Designing a minibinder against a bacterial single-stranded DNA-binding protein

A protein surface that mixes strands, helices and loops sets a binder two chemical tasks. Polar groups that lose their water need new hydrogen-bond partners, while aromatic and aliphatic side chains need neighbours of matching shape. Here that surface belongs to the single-stranded DNA-binding protein from Clostridiaceae, and the binder has 75 residues. All structures and outcomes below are computed, and none has been tested by experiment.

Target sequence: MNKVIMVGRITKDSELIQLEGSTRSVIKFVLAVNRRFSKKNEERDADFISVVYWSNYGDKIQPYLLKGKLIGISGKITTRSYTGADGSKKYITEVEADNIQFLENKKENLVQENVM

Starting binder: GNNLSSSERYYVLRLDLIDKDGNLSTLNFLLSEDRKEALRAARRIAKRWEEDGVEAKATLVKGDKEEVIARFKKQ

Co-folded model of the target and the binder:
């Protein structure tokens, strides 16, 4: 079993990467997940988690994944490796999201859009 | 739906996007506790994706209750 569920805010506008020779794209972003009980004297204490999301509709999804958006995700922890410039093997840990939930809708905008 | 957050209290739009290879991408939009307000918002969001020409299924979800509100075919 490999399952991750997180809620956090996107730290920078997500990056859309279109794979050459494929219709698939990947959206990459970093999610800031607040720690429940911060130590005293710390202004903000968060974990910064790298997230990837695969889709053929990445160009249509990416505009919802912008700096400051509050989202929930579920997925799995994955690792991948590459060879560094010095010849050593490097490992990257990422969350591969399979479900995204957009949690922040301004109540005023939601209500106004529904009425209009 | 799923059980990620307040799916028992709030309506959620689940949007299942289907690519040309048959792969599924799922998005969820937290809406409202009021069904009428939630349904209007869900239809507005779904129409926006329909106008973009995606193949998709839109489902309004609250707790164990699911209601498919739209299905789109790629044009």
């Amino acid at each position: 079993m490999n399952k991750v569920i997180m809620v956090g805010r996107i730290t920078k506008d997500s990056e859309l990467i279109q794979l050459e020779g494929s219709t698939r794209s990947v959206i990459k972003f970093v999610l800031a997940v607040n720690r429940r009980f911060s130590k005293k004297n710390e202004e903000r204490d968060a974990d910064f988690i790298s997230v990837v999301y695969w889709s053929n509709y990445g160009d249509k999804i990416q505009p919802y994944l912008l700096k400051g958006k509050l989202i929930g995700i579920s997925g799995k922890i994955t690792t991948r490796s590459y060879t560094g410039a010095d010849g050593s093997k490097k490992y990257i840990t990422e969350v591969e999201a399979d479900n995204i939930q957009f949690l922040e809708n301004k109540k005023e905008n939601l209500v106004q859009e529904n009425v209009m | 739906g799923n059980n990620l957050s307040s799916s028992e209290r709030y309506y959620v739009l689940r949007l299942d996007l289907i690519d040309k290879d048959g792969n599924l991408s799922t998005l969820n939009f937290l809406l409202s506790e009021d069904r009428k307000e939630a349904l209007r918002a869900a239809r507005r969001i779904a129409k926006r994706w329909e106008e973009d020409g995606v193949e998709a299924k839109a489902t309004l979800v609250k707790g164990d209750k699911e209601e498919v509100i739209a299905r789109f075919k790629k044009q």

The model cannot place the starting binder on the target with any certainty. At each step, a script makes one or more replacements in the parent sequence, meaning the best design so far, and the variant is compared with that parent.

The first step, I18Y, leaves the ranking about where it was. In the variant, the backbone of Tyr18, in the binder's first strand, hydrogen-bonds to target Tyr57. Such a bond does not require the new ring, and the starting design remains the parent.

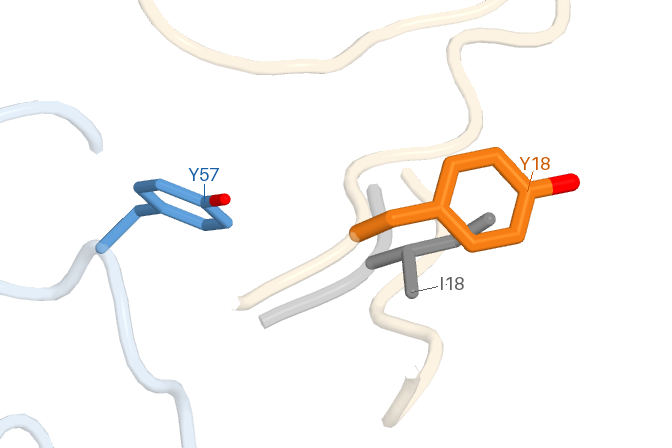
I18Y near target Tyr57, with the old side chain gray, the new one orange and target residues blue, as in all the close-ups. The close-ups each come from a single predicted structure, whose polar contacts are dashed; the text follows the consensus of the predictions, so the two can differ.

L4S+S25I+R44K+W49F gives a poorer predicted binder. It shortens a loop leucine, adds a branched hydrocarbon to the second strand, and exchanges a basic residue and an aromatic one in the first helix. Neither design has a dependable placement, so contacts cannot explain the decline.

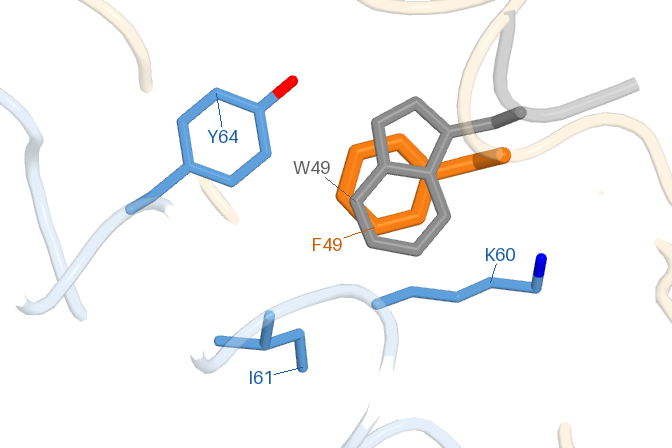
W49F with target Lys60, Ile61 and Tyr64.

With L17A+L27I+L30V+D52S, the design is again less likely to bind, by the model. Three strand leucines shrink or change their branching, and a loop loses a negative charge. Lost hydrophobic packing is a possible cause, but the binding mode is unresolved and no replacement can be singled out.

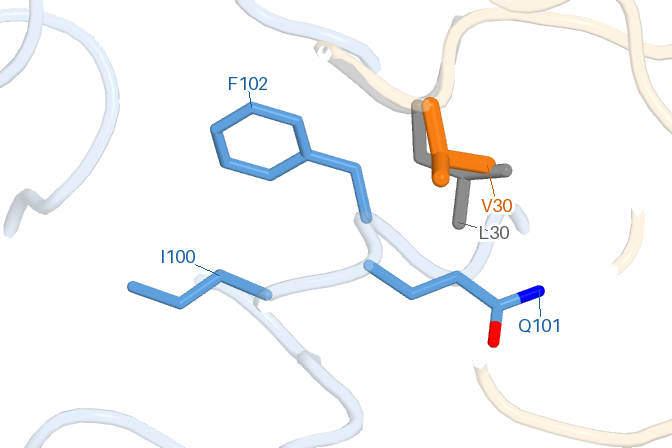
L30V with target Ile100, Gln101 and Phe102, the old binder laid onto the new pose.

L27F makes no appreciable difference to the ranking. An aromatic ring in the second strand keeps the position hydrophobic and adds bulk, yet the binder still finds no definite seat. The parent keeps Leu27.

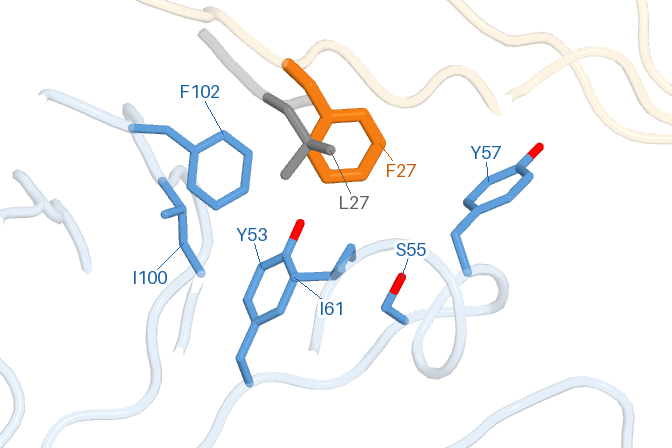
L27F among target Tyr53, Ser55, Tyr57, Ile61, Ile100 and Phe102.

After D21E, predicted binding is essentially unchanged. The acidic side chain, in the loop between the first two strands, grows by one methylene group and keeps its charge. No reliable contacts emerge, and the replacement is dropped.

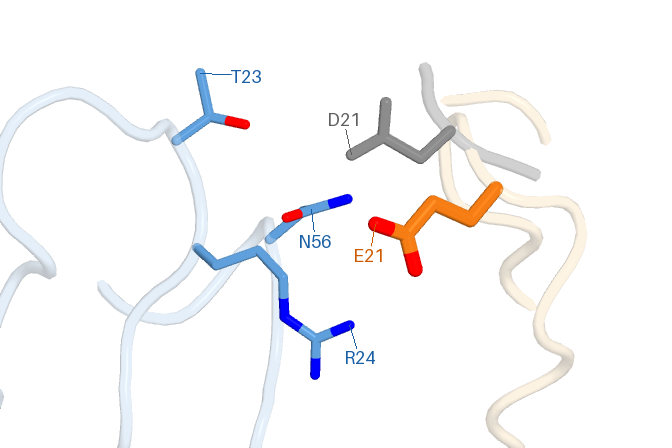
D21E near target Thr23, Arg24 and Asn56.

I18T+D21I+S25P+E55K ranks about level with the parent. Binder Thr18 grazes target Tyr57, Pro25 rests against target Tyr53 and Asp98, and the backbone of Lys55 hydrogen-bonds to Tyr57. Ile21 finds no lasting partner. Contacts can thus appear without an improvement, and the parent stays.

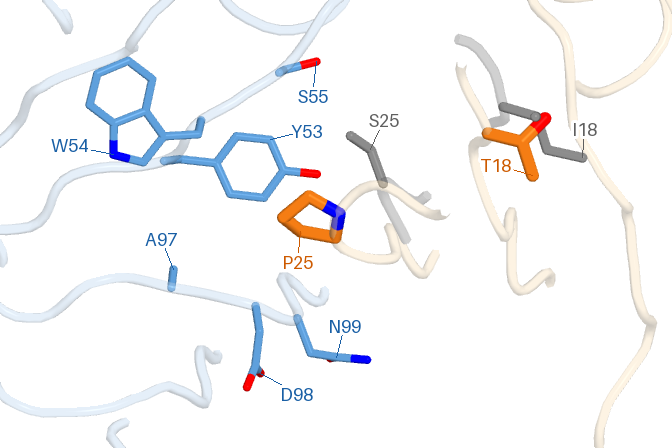
S25P and I18T with target Tyr53, Trp54, Ser55, Ala97, Asp98 and Asn99.

The variant L4E+S25I+W49F+V54I is expected to be a weaker binder, and it offers no trustworthy contacts to interpret. Like the second step, it removes Leu4, introduces Ile25 and trades Trp49 for a smaller ring with no hydrogen-bond donor. Suspicion falls on these shared features, although none is tested alone.

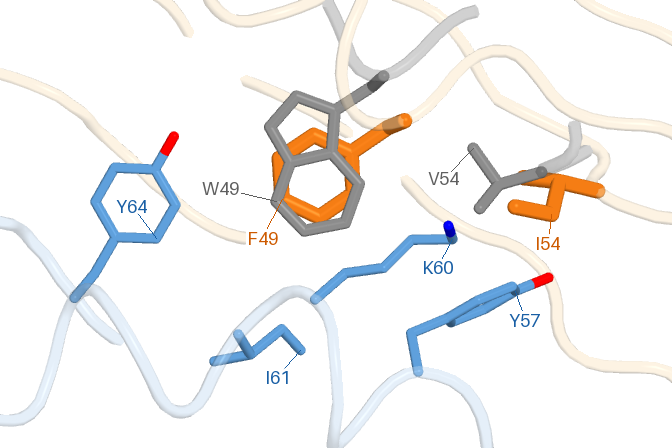
W49F and V54I with target Tyr57, Lys60, Ile61 and Tyr64.

K20Y ranks neither clearly better nor clearly worse. It exchanges a flexible, positive side chain for an aromatic one in the loop after the first strand. The binder's position remains uncertain, and the replacement is not kept.

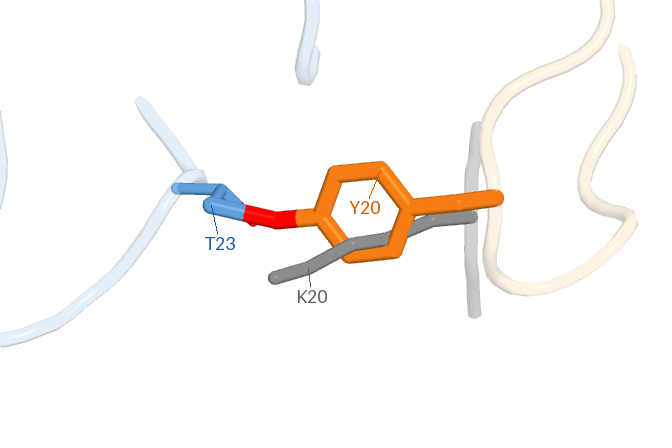
K20Y near target Thr23.

R48E also leaves the prediction much the same. Reversing this charge in the first helix is a large chemical change, but it yields no settled complex. Charge at this position does not appear to be what limits the parent.

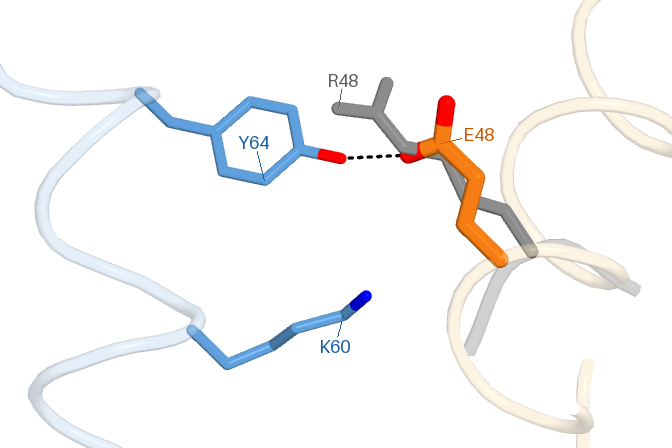
R48E with target Lys60 and Tyr64.

With K20N, the design is about as likely to bind as before, by the model. The new amide only brushes target Asn56. Lysine, tyrosine and asparagine all fare alike here, suggesting that this loop position contributes little.

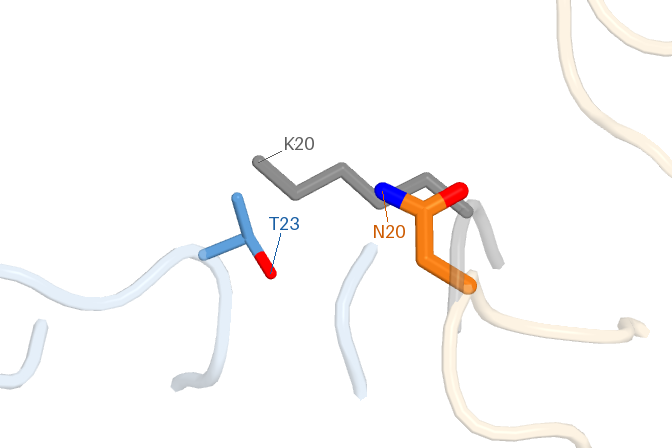
K20N near target Thr23.

L17Y+L27Q+E37R+E55S ranks worse. One strand leucine becomes a bulky phenol and another a polar amide, while glutamates disappear from the first helix and third strand. Disturbing the leucines could spoil a hydrophobic surface, but without a credible pose this is conjecture.

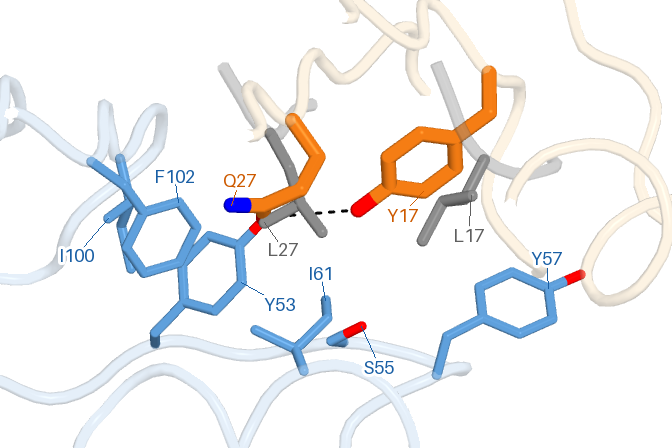
L27Q and L17Y with target Tyr53, Ser55, Tyr57, Ile61, Ile100 and Phe102.

A poorer predicted binder also results from S6L+L17A+K20D+R48K. Two loop residues change character, position 48 stays basic and Leu17 is cut back to a methyl group. Contacts again give no explanation, although every variant altering Leu17 has so far lost ground. The starting design is still the parent.

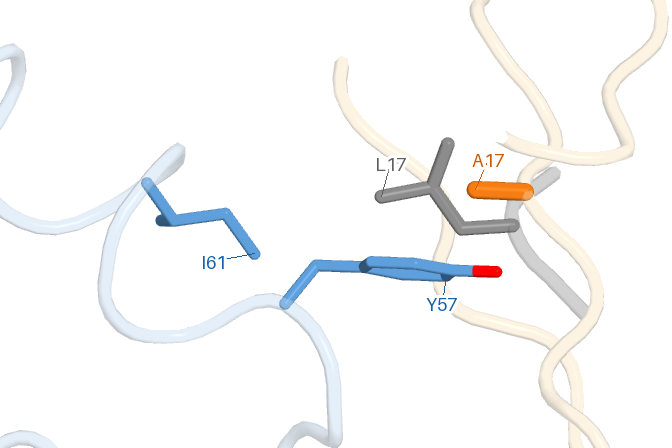
L17A with target Tyr57 and Ile61.

R48Y is expected to be a stronger binder, and it becomes the parent sequence. Where Arg48 had no assignable partners, Tyr48 lies against target Lys60 and Tyr64. Its backbone hydrogen-bonds to Lys60, and it also bonds to that residue's backbone. A tyrosine ring can cover the hydrocarbon stem of a lysine and meet another aromatic ring while keeping a polar tip. Since glutamate brought no gain, this added packing is a likelier explanation than the removal of positive charge.

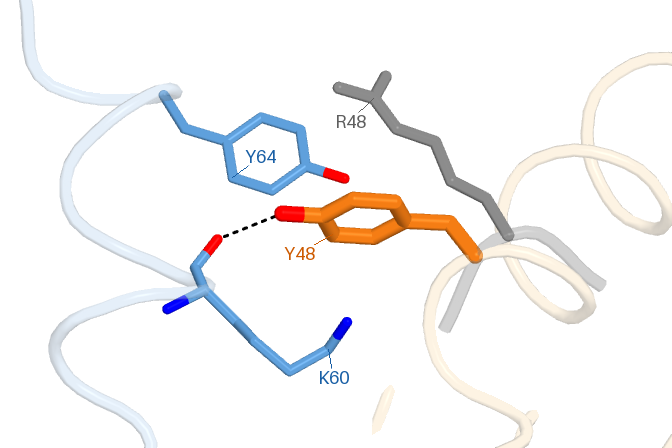
R48Y with target Lys60 and Tyr64.

G1A+S5H+E37L+E55A ranks far worse, and the binder loses its defined placement. In the parent, Gly1, Ser5 and Glu37 have no persistent target partners, and Glu55 bonds to target Tyr57 through its backbone, which alanine could also do. The old contacts therefore explain little of so large a fall, and the variant is discarded.

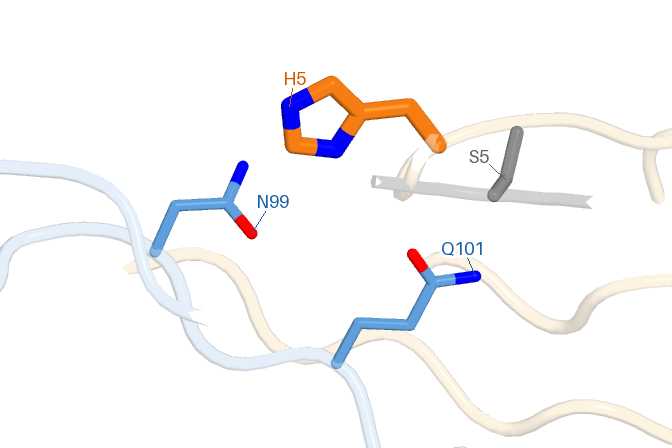
S5H near target Asn99 and Gln101, the variant laid onto the earlier design's pose.

G1V+N28L+L30Q+V54I is a better predicted binder and is carried forward. In the second strand, position 28 keeps its backbone pairing with target Ile100 and Phe102 and its packing against Gln101, although leucine gives up the asparagine's hydrogen bond to Asn99. Position 30 still pairs with Phe102 and leans on Leu103, and the glutamine adds a hydrogen bond to the Leu103 backbone.

Binder Val1 now touches target Asn99, which Gly1 did not, and the larger Ile54 reaches Lys60 as well as Tyr57. Binder Asp19 also gains a hydrogen bond to target Asn56. The strand pairing seems to have acquired extra support around it, but the credit cannot be divided among the replacements.

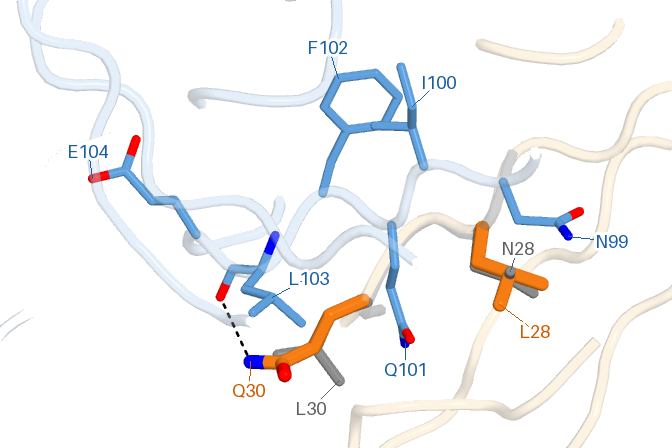
N28L and L30Q along target Asn99, Ile100, Gln101, Phe102, Leu103 and Glu104.

L17A, now made alone, leaves the design far less likely to bind, by the model. Leu17 packs against target Tyr57 in the parent, whereas the alanine variant has no dependable pose. A methyl group probably cannot fill the space beside that ring, and it may also support the binder's own fold less well. This fits both earlier declines involving L17A, and the unfavourable group containing L17Y gives no reason to prefer a larger residue. Leu17 stays.

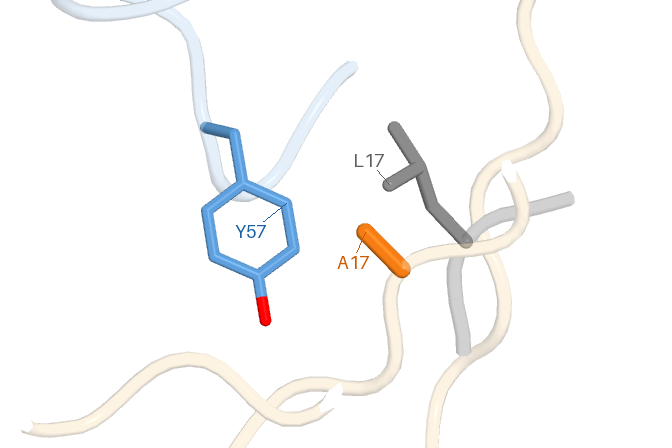
L17A beside target Tyr57.

A58L ranks better and joins the parent sequence. Neither alanine nor leucine at this third-strand position makes a sustained contact with the target. Elsewhere, binder Trp49 gains packing against target Tyr64, while binder Arg44 loses its contact with target Gln112. The effect is presumably indirect, with the larger side chain perhaps filling the binder's core and adjusting how its helix is presented.

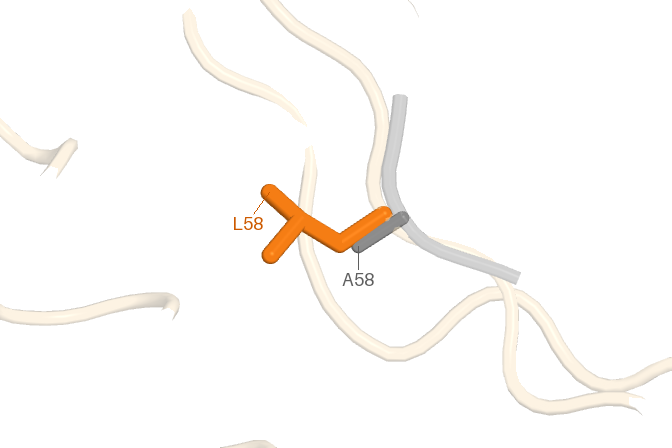
A58L, with no target residue close enough to be drawn.

K20R+D21E+L27Y+L28F is expected to be a far weaker binder, and its placement becomes uncertain. In the parent, Lys20 only skims target Thr23 and Asn56, and Asp21 has no regular partner. Leu27, however, packs against target Ile61 and Phe102, and Leu28 pairs with the target strand. Two bulky rings here may crowd that pairing or bury an unsatisfied hydroxyl. The replacements are not separated, and the earlier neutral result for L27F, in a poorly placed parent, cautions against blaming size alone. The parent is retained.

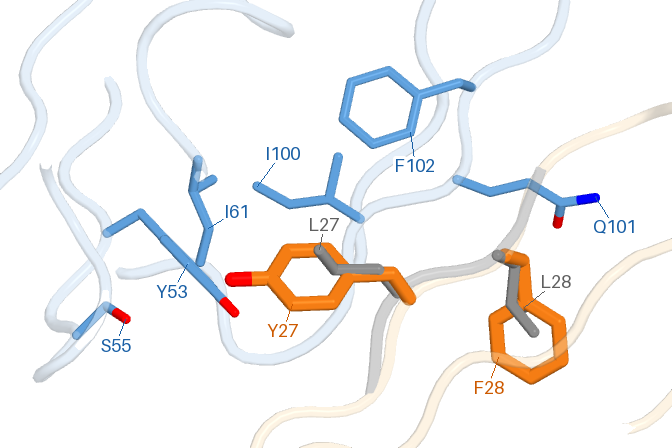
L28F and L27Y with target Tyr53, Ser55, Ile61, Ile100, Gln101 and Phe102, the variant laid onto the earlier design's pose.

With I18V+S25T+R44K+V61I, the design is more likely to bind, by the model, and all four replacements are kept. Val18 preserves the backbone hydrogen bond that Ile18 made to target Tyr57. Thr25 lightly touches Tyr57 as well as Tyr53, which Ser25 already grazed. Binder positions 44 and 61 have no steady target partner before or after, and binder Ile54 loses its packing against Tyr57. These small shifts do not account for the gain, although threonine's preference for strands or better internal packing might contribute.

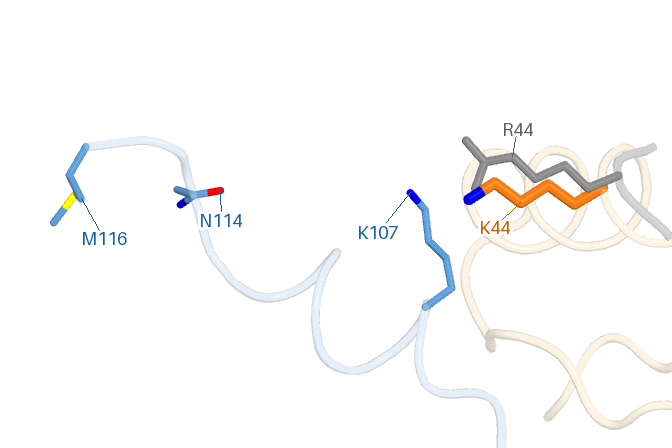
R44K near target Lys107, Asn114 and Met116.

This last variant is the best overall. It ranks far better than the start, and the model is confident of its interface. It carries R48Y, G1V+N28L+L30Q+V54I, A58L and I18V+S25T+R44K+V61I.

Final binder: VNNLSSSERYYVLRLDLVDKDGNLTTLLFQLSEDRKEALRAARKIAKYWEEDGIEAKLTLIKGDKEEVIARFKKQ

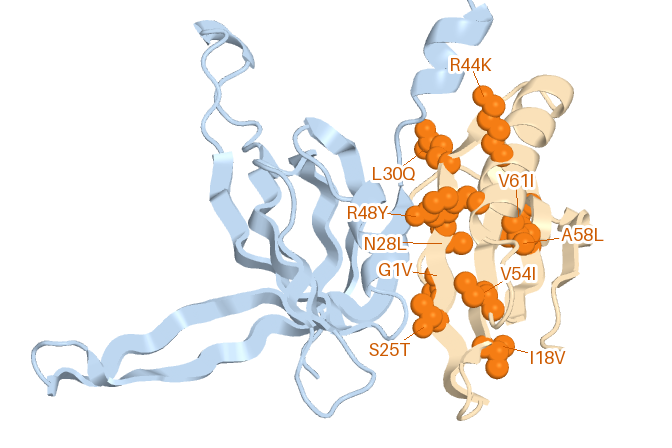
The final complex, with the target pale blue, the binder pale orange and side chains that differ from the start as orange spheres.

For this target, the predictions favour a binder strand that pairs backbone to backbone with target Ile100 and Phe102. Binder positions 28 and 30 provide that pairing, with leucine lying against Gln101 and glutamine bonding to the Leu103 backbone. Alongside them, hydrophobic Leu27 covers target Ile61 and Phe102, and Phe29 covers Tyr64 and Phe102. Near the binder's amino terminus, Leu4 packs against target Ile5 and Gly72, while the small polar Asn3 and Ser5 hydrogen-bond to Gln101.

The predictions also favour aromatic side chains facing the target helix. Binder Tyr48 meets Lys60 and Tyr64, while Trp49 spans Tyr57, Lys60, Ile61 and Tyr64 and hydrogen-bonds to the last of these. Target Lys60 takes both a salt bridge from Glu51 and hydrocarbon contact from Ile54. Target Tyr57 is served by Leu17 and by the backbone of binder residues 18 and 19, with Asp19 also bonding to Asn56. Behind the interface, leucine is preferred to alanine at binder position 58.

The clearest thing to avoid, according to the model, is shrinking Leu17. Evidence from grouped replacements also counsels against polar side chains at binder position 27, paired rings at 27 and 28, and the loss of Leu4 or Trp49. Binder Glu37 remains near the like-charged target Glu108, which hydrogen-bonds to binder Ser32, but both variants that replace Glu37 rank worse, with other changes present, so relieving that repulsion has no demonstrated benefit in these predictions.